User: The target is a PBS lyase HEAT-like repeat protein from Staphylococcus: MEIKEVTQTPNPNTMKIVLQLSGDDFKPNTYSKVKDDQPDYINEILKIDGIASIFQAMNFISVDKKSDVVWDDLLPKVTDTLNEI

The starting binder is an antibody Fv: VH: EVKLLESGGGLVQPGGSLKLSCAASGFTFSKYWMNWVRQAPGKGLEWIGEINHDGSFINYTPSLKDKFIISRDNAKNTLYLQMIKVRSEDTALYYCVRSLRGFFEFDSWGQGTLVTVSA VL: QAVVTQESALTTSPGETVTLTCRSSTGAITEYDPVNWVQEKPDHLFTGLIGGTSNRFPGVPARFSGSLIGDKAALTITGAQTEDEAIYFCALFYDRFSVFGGGTKLTVL

Modelled complex:
Amino acid sequence: MEIKEVTQTPNPNTMKIVLQLSGDDFKPNTYSKVKDDQPDYINEILKIDGIASIFQAMNFISVDKKSDVVWDDLLPKVTDTLNEI
Amino acid sequence: EVKLLESGGGLVQPGGSLKLSCAASGFTFSKYWMNWVRQAPGKGLEWIGEINHDGSFINYTPSLKDKFIISRDNAKNTLYLQMIKVRSEDTALYYCVRSLRGFFEFDSWGQGTLVTVSA
Amino acid sequence: QAVVTQESALTTSPGETVTLTCRSSTGAITEYDPVNWVQEKPDHLFTGLIGGTSNRFPGVPARFSGSLIGDKAALTITGAQTEDEAIYFCALFYDRFSVFGGGTKLTVL
Repeated sequence: MEIKEVTQTPNPNTMKIVLQLSGDDFKPNTYSKVKDDQPDYINEILKIDGIASIFQAMNFISVDKKSDVVWDDLLPKVTDTLNEI
Repeated sequence: EVKLLESGGGLVQPGGSLKLSCAASGFTFSKYWMNWVRQAPGKGLEWIGEINHDGSFINYTPSLKDKFIISRDNAKNTLYLQMIKVRSEDTALYYCVRSLRGFFEFDSWGQGTLVTVSA
Repeated sequence: QAVVTQESALTTSPGETVTLTCRSSTGAITEYDPVNWVQEKPDHLFTGLIGGTSNRFPGVPARFSGSLIGDKAALTITGAQTEDEAIYFCALFYDRFSVFGGGTKLTVL
């Protein structure tokens, strides 16, 4: 997947990632567990240890980490995962 | 042609509750996201929250999520704001706002209804 | 906490071009950060002007334009008119909620 932008949000546990998304991707969704009936890229991010949840709206996702981890190690894992899809 | 008319404001005691209404006309209400925004006396605007076209998604400013319940009745072309355990800082004009395309495009505003929280 | 900063007041004259700015405390406003502009006239008369940073809502006069300038969003009024005297709010959409700026009082003398 193509990553357009990665930015901080007012919540230090949340990073915003702008993607190349299409169709009904503008409808807001919240994802907290891996499930068979949700997008593959969502499930692959949720499998990363330290990820708590994902909010998707418009052409972006907001990725929430657990409070006891830091972005320095976690963010590259998220972006590498998205780049491989 | 788009008209949004808020009602149900008034004087309420601290700890009380109040339900505001917004009557919509001049557009197909069930196709649009709706918002509540407030303005305290002498202050700027505070976005309270949003509700999608069929009510399946509702979202709030994080600090306000336990104070308000947004709902809609598409058969009556009406948006609602339930206020819970009001406090003096909830004194404000409350505005009904339409989102033109999807969410976050605040094109049409009502005239507001005043809520005064007074002991 | 996210803070959206606007000039508190600006003064212009009829026929002049004036630019109002909107800044985010979280960083630069980019093409991926949609911006709203809203006008408040006396007695709490609110009208949406611009969504998606640069898209005028139907019925909004062409003298209003939205853009990005450096790290900020901007509302430009080309050929300001006396009826443009108002308070102008920008709004940003963060993570999952909207934040309004403090508003700019525009005086047209």

What is the site like?

Model: It spans strands bearing Phe55, Lys16 and Asp64, and loops bearing Pro10, Lys27, Pro28 and Met58. Target residues go unprefixed, while H: and L: mark the binder's heavy and light chains, each numbered sequentially. All structures and outcomes here are computed predictions, not measurements.

User: Would valine in place of H:Phe103, with phenylalanine in place of L:Tyr94, strengthen the binder's grip?

Model: No, the predicted grip weakens. Neither the start nor this CDR-H3 and CDR-L3 variant can be placed reliably on the target, so contacts cannot explain why. The start remains the parent, the design the next step builds on.

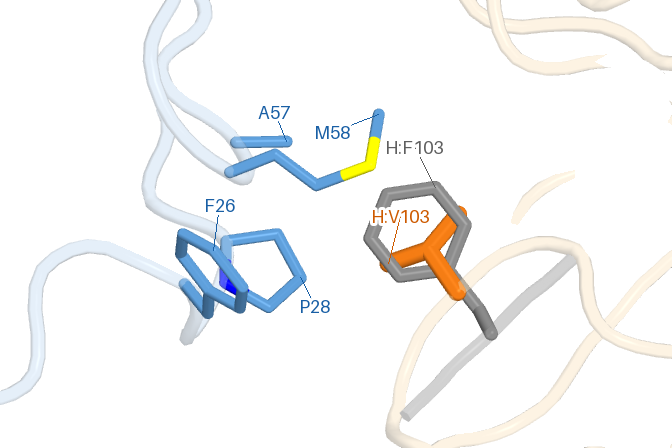
Valine in place of H:Phe103 near Pro28 and Met58, with the old side chain gray, the new one orange and target residues blue. Only one of the repeated predictions is pictured each time, with dashes for its possible hydrogen bonds; the text goes by what most predictions agree on, which may be fewer bonds.

User: Suppose we put asparagine in place of H:His53 and tyrosine in place of H:Phe57. Is that an upgrade?

Model: Yes, a predicted upgrade, and this becomes the parent. The binder now has a well-defined position, with H:Tyr57 in CDR-H2 against Phe55, while H:Asn53 makes no lasting contact. Pairing aromatic rings may help anchor the loop, but neither edit can take sole credit.

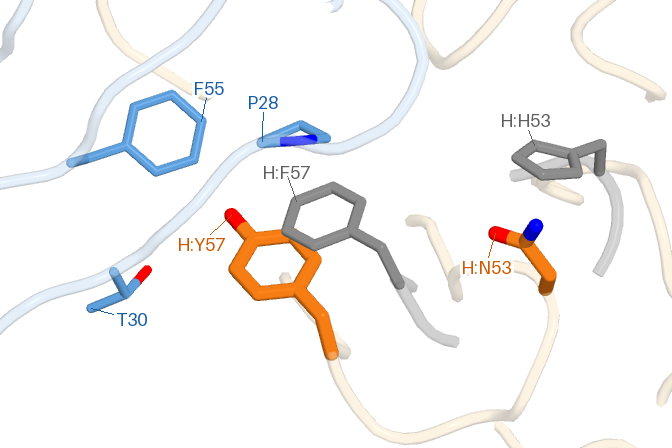
Asparagine in place of H:His53 and tyrosine in place of H:Phe57, with Pro28, Thr30 and Phe55.

User: Would leucine in place of H:Phe103 compromise the hold?

Model: Unlikely; the modelled hold stays about the same, and the parent is kept. Phenylalanine touches Pro28, Ala57 and Met58, whereas leucine trades Pro28 for Phe55. Either hydrophobic side chain seems to suit this nonpolar patch.

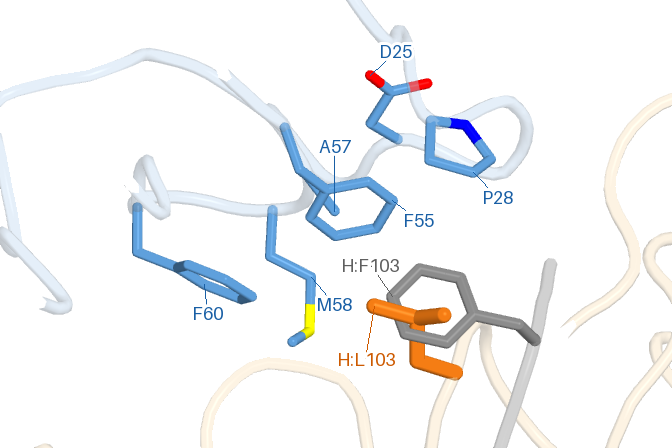
Leucine in place of H:Phe103, with Pro28, Phe55, Ala57 and Met58.

User: Would aspartate in place of H:Asn52, plus asparagine in place of L:Tyr32, strengthen binding?

Model: No, predicted binding weakens, so both are dropped. In the parent, H:Asn52 has no stable partner, but L:Tyr32 in CDR-L1 lies against Lys4, Glu5 and Val18 and makes a backbone hydrogen bond with Lys16. The variant's placement is uncertain. Losing the ring is a plausible cause, though this step cannot separate the edits.

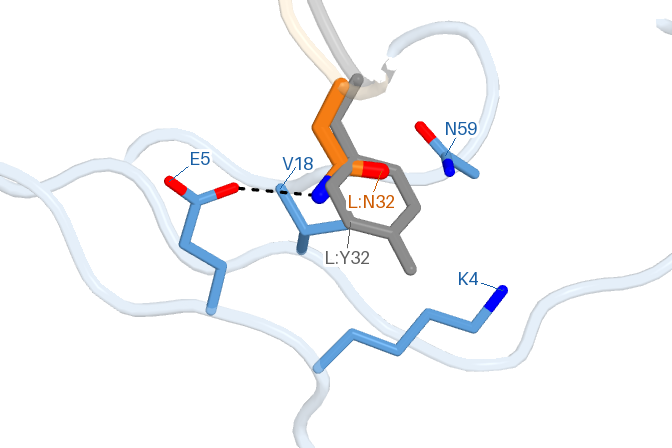
Asparagine in place of L:Tyr32, with Lys4, Glu5 and Val18.

User: Is valine in place of H:Tyr57 an upgrade?

Model: No, a computed downgrade, and the parent stands. Tyrosine rests on Phe55, while the valine variant finds no dependable position. Short, branched valine probably cannot reach that ring.

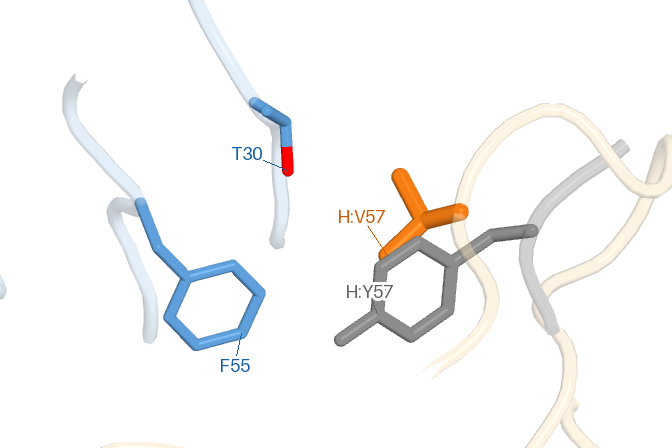
Valine in place of H:Tyr57, with Thr30 and Phe55.

User: Would phenylalanine in place of H:Trp33, with leucine in place of H:Phe103, compromise the hold?

Model: Unlikely; it is predicted to tighten, and both edits enter the parent. In CDR-H1, tryptophan touches Pro28, and phenylalanine reaches Phe26 as well. H:Leu103 keeps Pro28 and Met58 but gives up Ala57, and L:Phe93 gains Met58. Since leucine alone changes little, the smaller ring at H:33 seems to make the difference, at least alongside leucine, perhaps by fitting this target loop more closely.

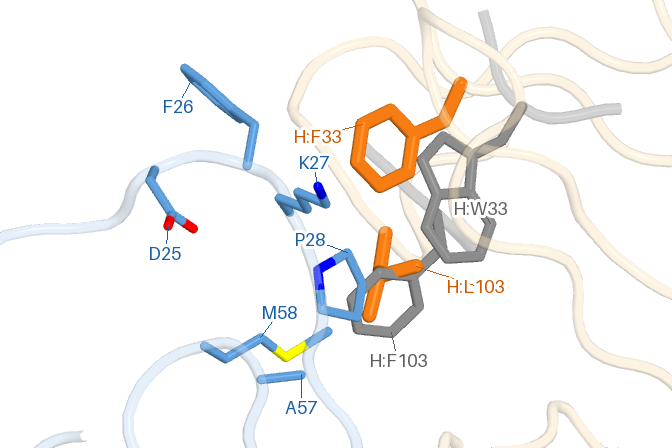
Phenylalanine in place of H:Trp33 and leucine in place of H:Phe103, with Phe26, Pro28 and Met58.

User: Would phenylalanine in place of L:Arg96 strengthen the grip?

Model: No, the modelled grip is far weaker, so arginine stays. This CDR-L3 residue leans on Phe55 and forms a salt bridge with Asp64; with phenylalanine, the binder has no trustworthy placement. A ring could offer nonpolar contact but cannot pair with a carboxylate, which likely explains the loss.

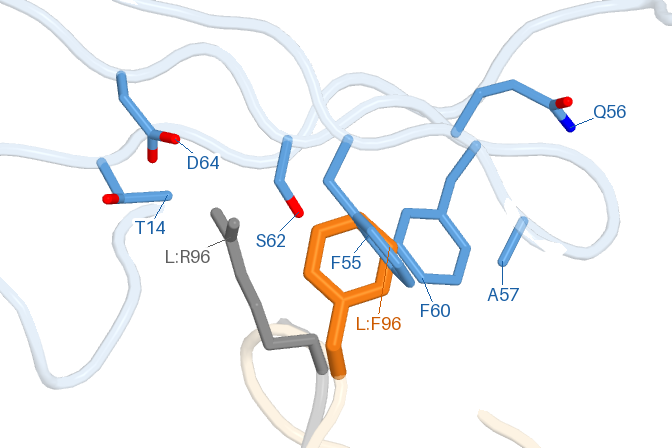
Phenylalanine in place of L:Arg96, overlaid on the parent's pose, with Phe55, Ser62 and Asp64.

User: Suppose this parent gets valine in place of H:Tyr57. An upgrade?

Model: No, a predicted downgrade, and it is not kept. Tyrosine here spans Pro28 and Phe55, while valine reaches only Pro28. H:Phe33 also loses Phe26, and a new contact between L:Phe97 and Pro10 apparently does not compensate.

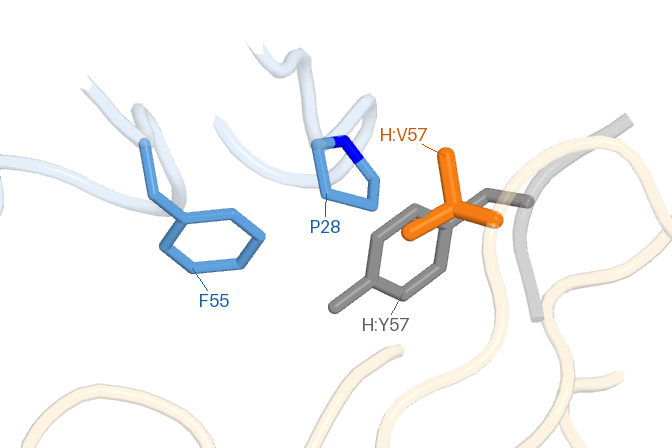
Valine in place of H:Tyr57, with Pro28 and Phe55.

User: Would aspartate in place of H:Asn52, by itself, compromise the hold?

Model: Unlikely; the computed hold tightens, making this the parent. Asparagine has no consistent contact, whereas the similarly sized but negative aspartate forms a salt bridge with Lys27, the likely source of the gain. H:Ser56 also gains a hydrogen bond to Lys27. Elsewhere, L:Asp95 meets Thr14 and switches to a backbone hydrogen bond with Ser62, while H:Phe33 loses Phe26.

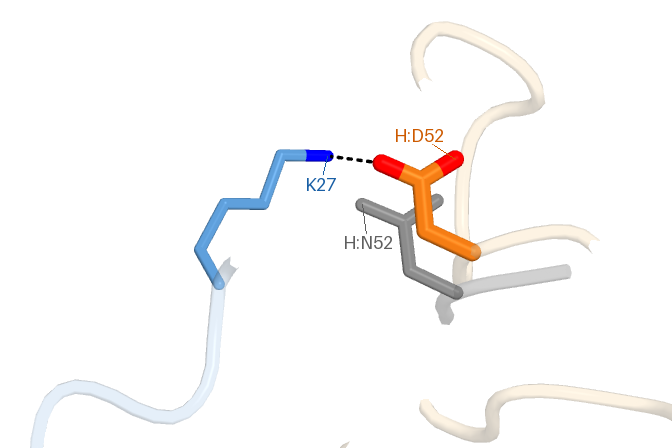
Aspartate in place of H:Asn52, with Lys27.

User: Would valine in place of H:Tyr57, together with asparagine in place of L:Tyr32, strengthen binding?

Model: No, predicted binding falls sharply, and the parent is unchanged. The heavy-chain tyrosine covers Pro28 and Phe55, and the light-chain one covers Lys4, Glu5 and Val18. Without them no clear binding position emerges, perhaps because two separate anchors go at once.

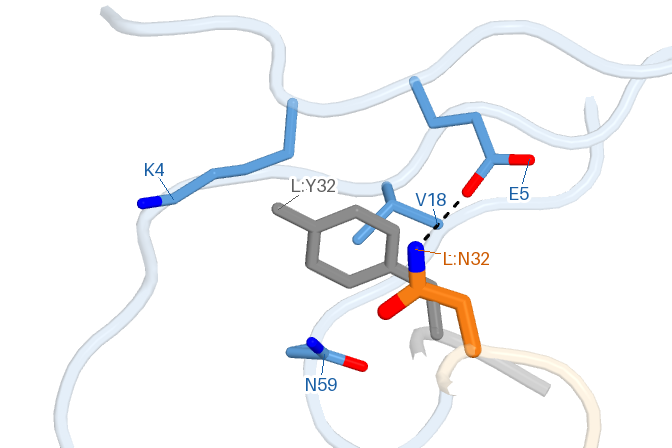
Asparagine in place of L:Tyr32, with Lys4, Glu5 and Val18.

User: With H:Asp52 present, is valine in place of H:Tyr57 alone an upgrade?

Model: No, it is again a modelled downgrade, so tyrosine stays. Valine keeps Pro28 but loses Phe55. H:Asp52 takes over from H:Leu103 at Pro28, L:Phe97 takes over from L:Thr26 at Pro10, and L:Asp95 loses its backbone bond with Ser62. The recurring loss of Phe55 suggests that reach matters here.

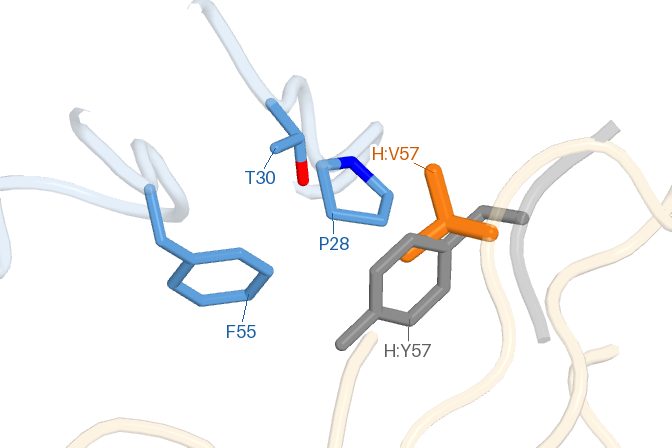
Valine in place of H:Tyr57, with Pro28, Thr30 and Phe55.

User: Would asparagine in place of L:Tyr32 alone compromise the hold?

Model: Yes, it is expected to, and the parent keeps tyrosine. Asparagine hydrogen-bonds to Glu5 and still touches Val18, but loses Lys4 and the backbone bond with Lys16. A small polar contact seems a poor substitute for a broad ring. This edit may also explain the earlier setback when it accompanies H:Asp52.

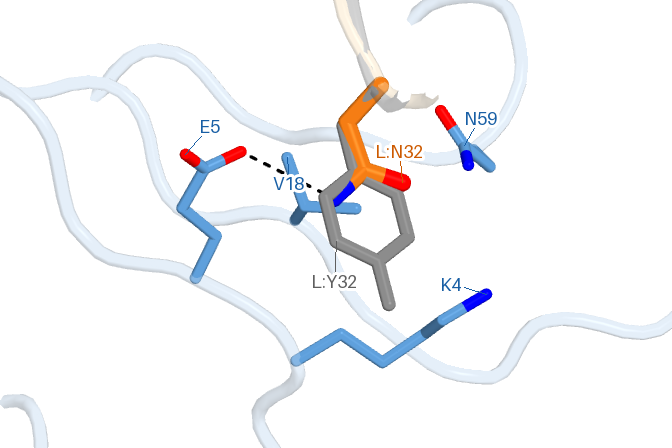
Asparagine in place of L:Tyr32, with Lys4, Glu5 and Val18.

User: Would valine in place of both H:Tyr57 and L:Tyr94 strengthen the grip?

Model: No, the predicted grip is much weaker, and the pair is discarded. In the parent, H:Tyr57 meets Pro28 and Phe55, and L:Tyr94 meets Pro10; the variant cannot be positioned with confidence. Valine at H:57 is already suspect, but this step does not show what the light-chain edit does alone.

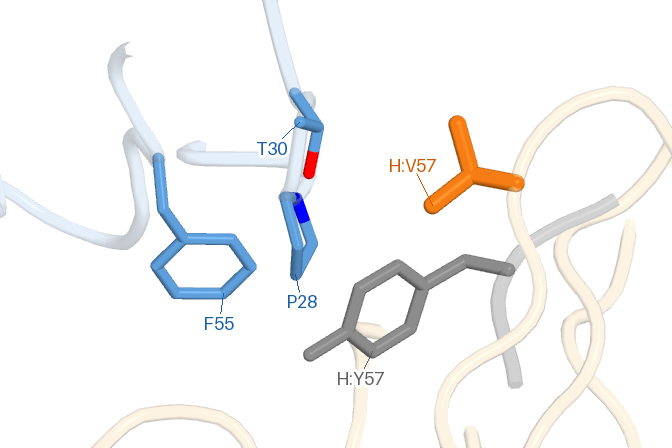
Valine in place of H:Tyr57, with Pro28, Thr30 and Phe55.

User: Suppose the only edit is valine in place of L:Tyr94. Is that an upgrade?

Model: Yes, a computed upgrade, and it becomes the parent. Valine touches Pro10, as tyrosine does. Neighbouring L:Asp95 trades its backbone bond with Ser62 for another hydrogen bond to that residue and leaves Thr14, while L:Ala2 leaves Pro10. A smaller side chain may let CDR-L3 settle better, but the contacts do not clearly explain the gain.

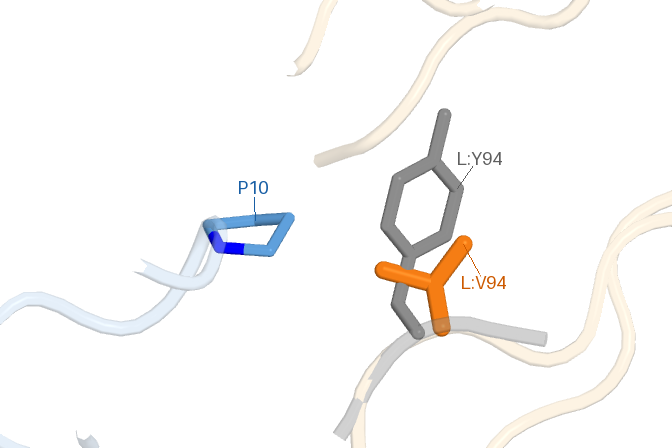
Valine in place of L:Tyr94, with Pro10.

User: Would arginine in place of H:Ser56 compromise the hold?

Model: Unlikely; the predicted hold is roughly unchanged, and the parent retains serine. Serine hydrogen-bonds to Lys27, while arginine finds no lasting partner. That bond seems dispensable, perhaps because nearby aspartates already engage the lysine.

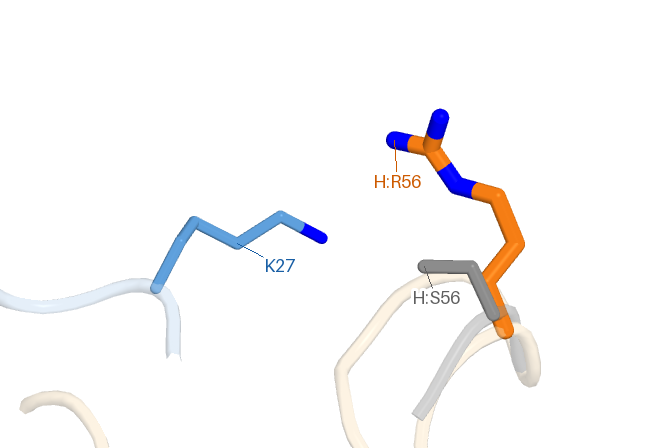
Arginine in place of H:Ser56, with Lys27.

User: Which design comes out best?

Model: The one carrying H:Phe33, H:Asp52, H:Asn53, H:Tyr57, H:Leu103 and L:Val94. Its interface is confidently modelled, and it is predicted to bind far better than the start.

Its sequence is: VH: EVKLLESGGGLVQPGGSLKLSCAASGFTFSKYFMNWVRQAPGKGLEWIGEIDNDGSYINYTPSLKDKFIISRDNAKNTLYLQMIKVRSEDTALYYCVRSLRGLFEFDSWGQGTLVTVSA VL: QAVVTQESALTTSPGETVTLTCRSSTGAITEYDPVNWVQEKPDHLFTGLIGGTSNRFPGVPARFSGSLIGDKAALTITGAQTEDEAIYFCALFVDRFSVFGGGTKLTVL

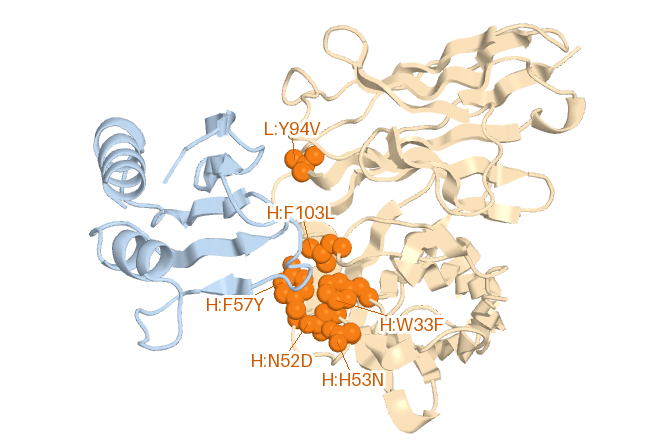
The final complex, with the target pale blue, the binder pale orange and side chains that differ from the start as orange spheres.

User: What does this target want from a binder?

Model: The predictions favor tyrosine at H:57, over Pro28 and Phe55, and at L:32, over Lys4, Glu5 and Val18. They also favor complementary charges: arginine at L:96 for Asp64 and aspartate at H:52 for Lys27. H:Asp54 and L:Asp33 form further salt bridges, with Lys27 and Lys16 respectively, though no step tests them.

Against the prolines, more compact hydrophobic side chains do well: H:Phe33 together with H:Leu103 at Pro28, and L:Val94 at Pro10. The predictions argue against shrinking either anchoring tyrosine or replacing the arginine with an uncharged ring. They also caution against assuming that edits add up, since L:Val94 helps alone yet deepens the predicted loss when paired with H:Val57.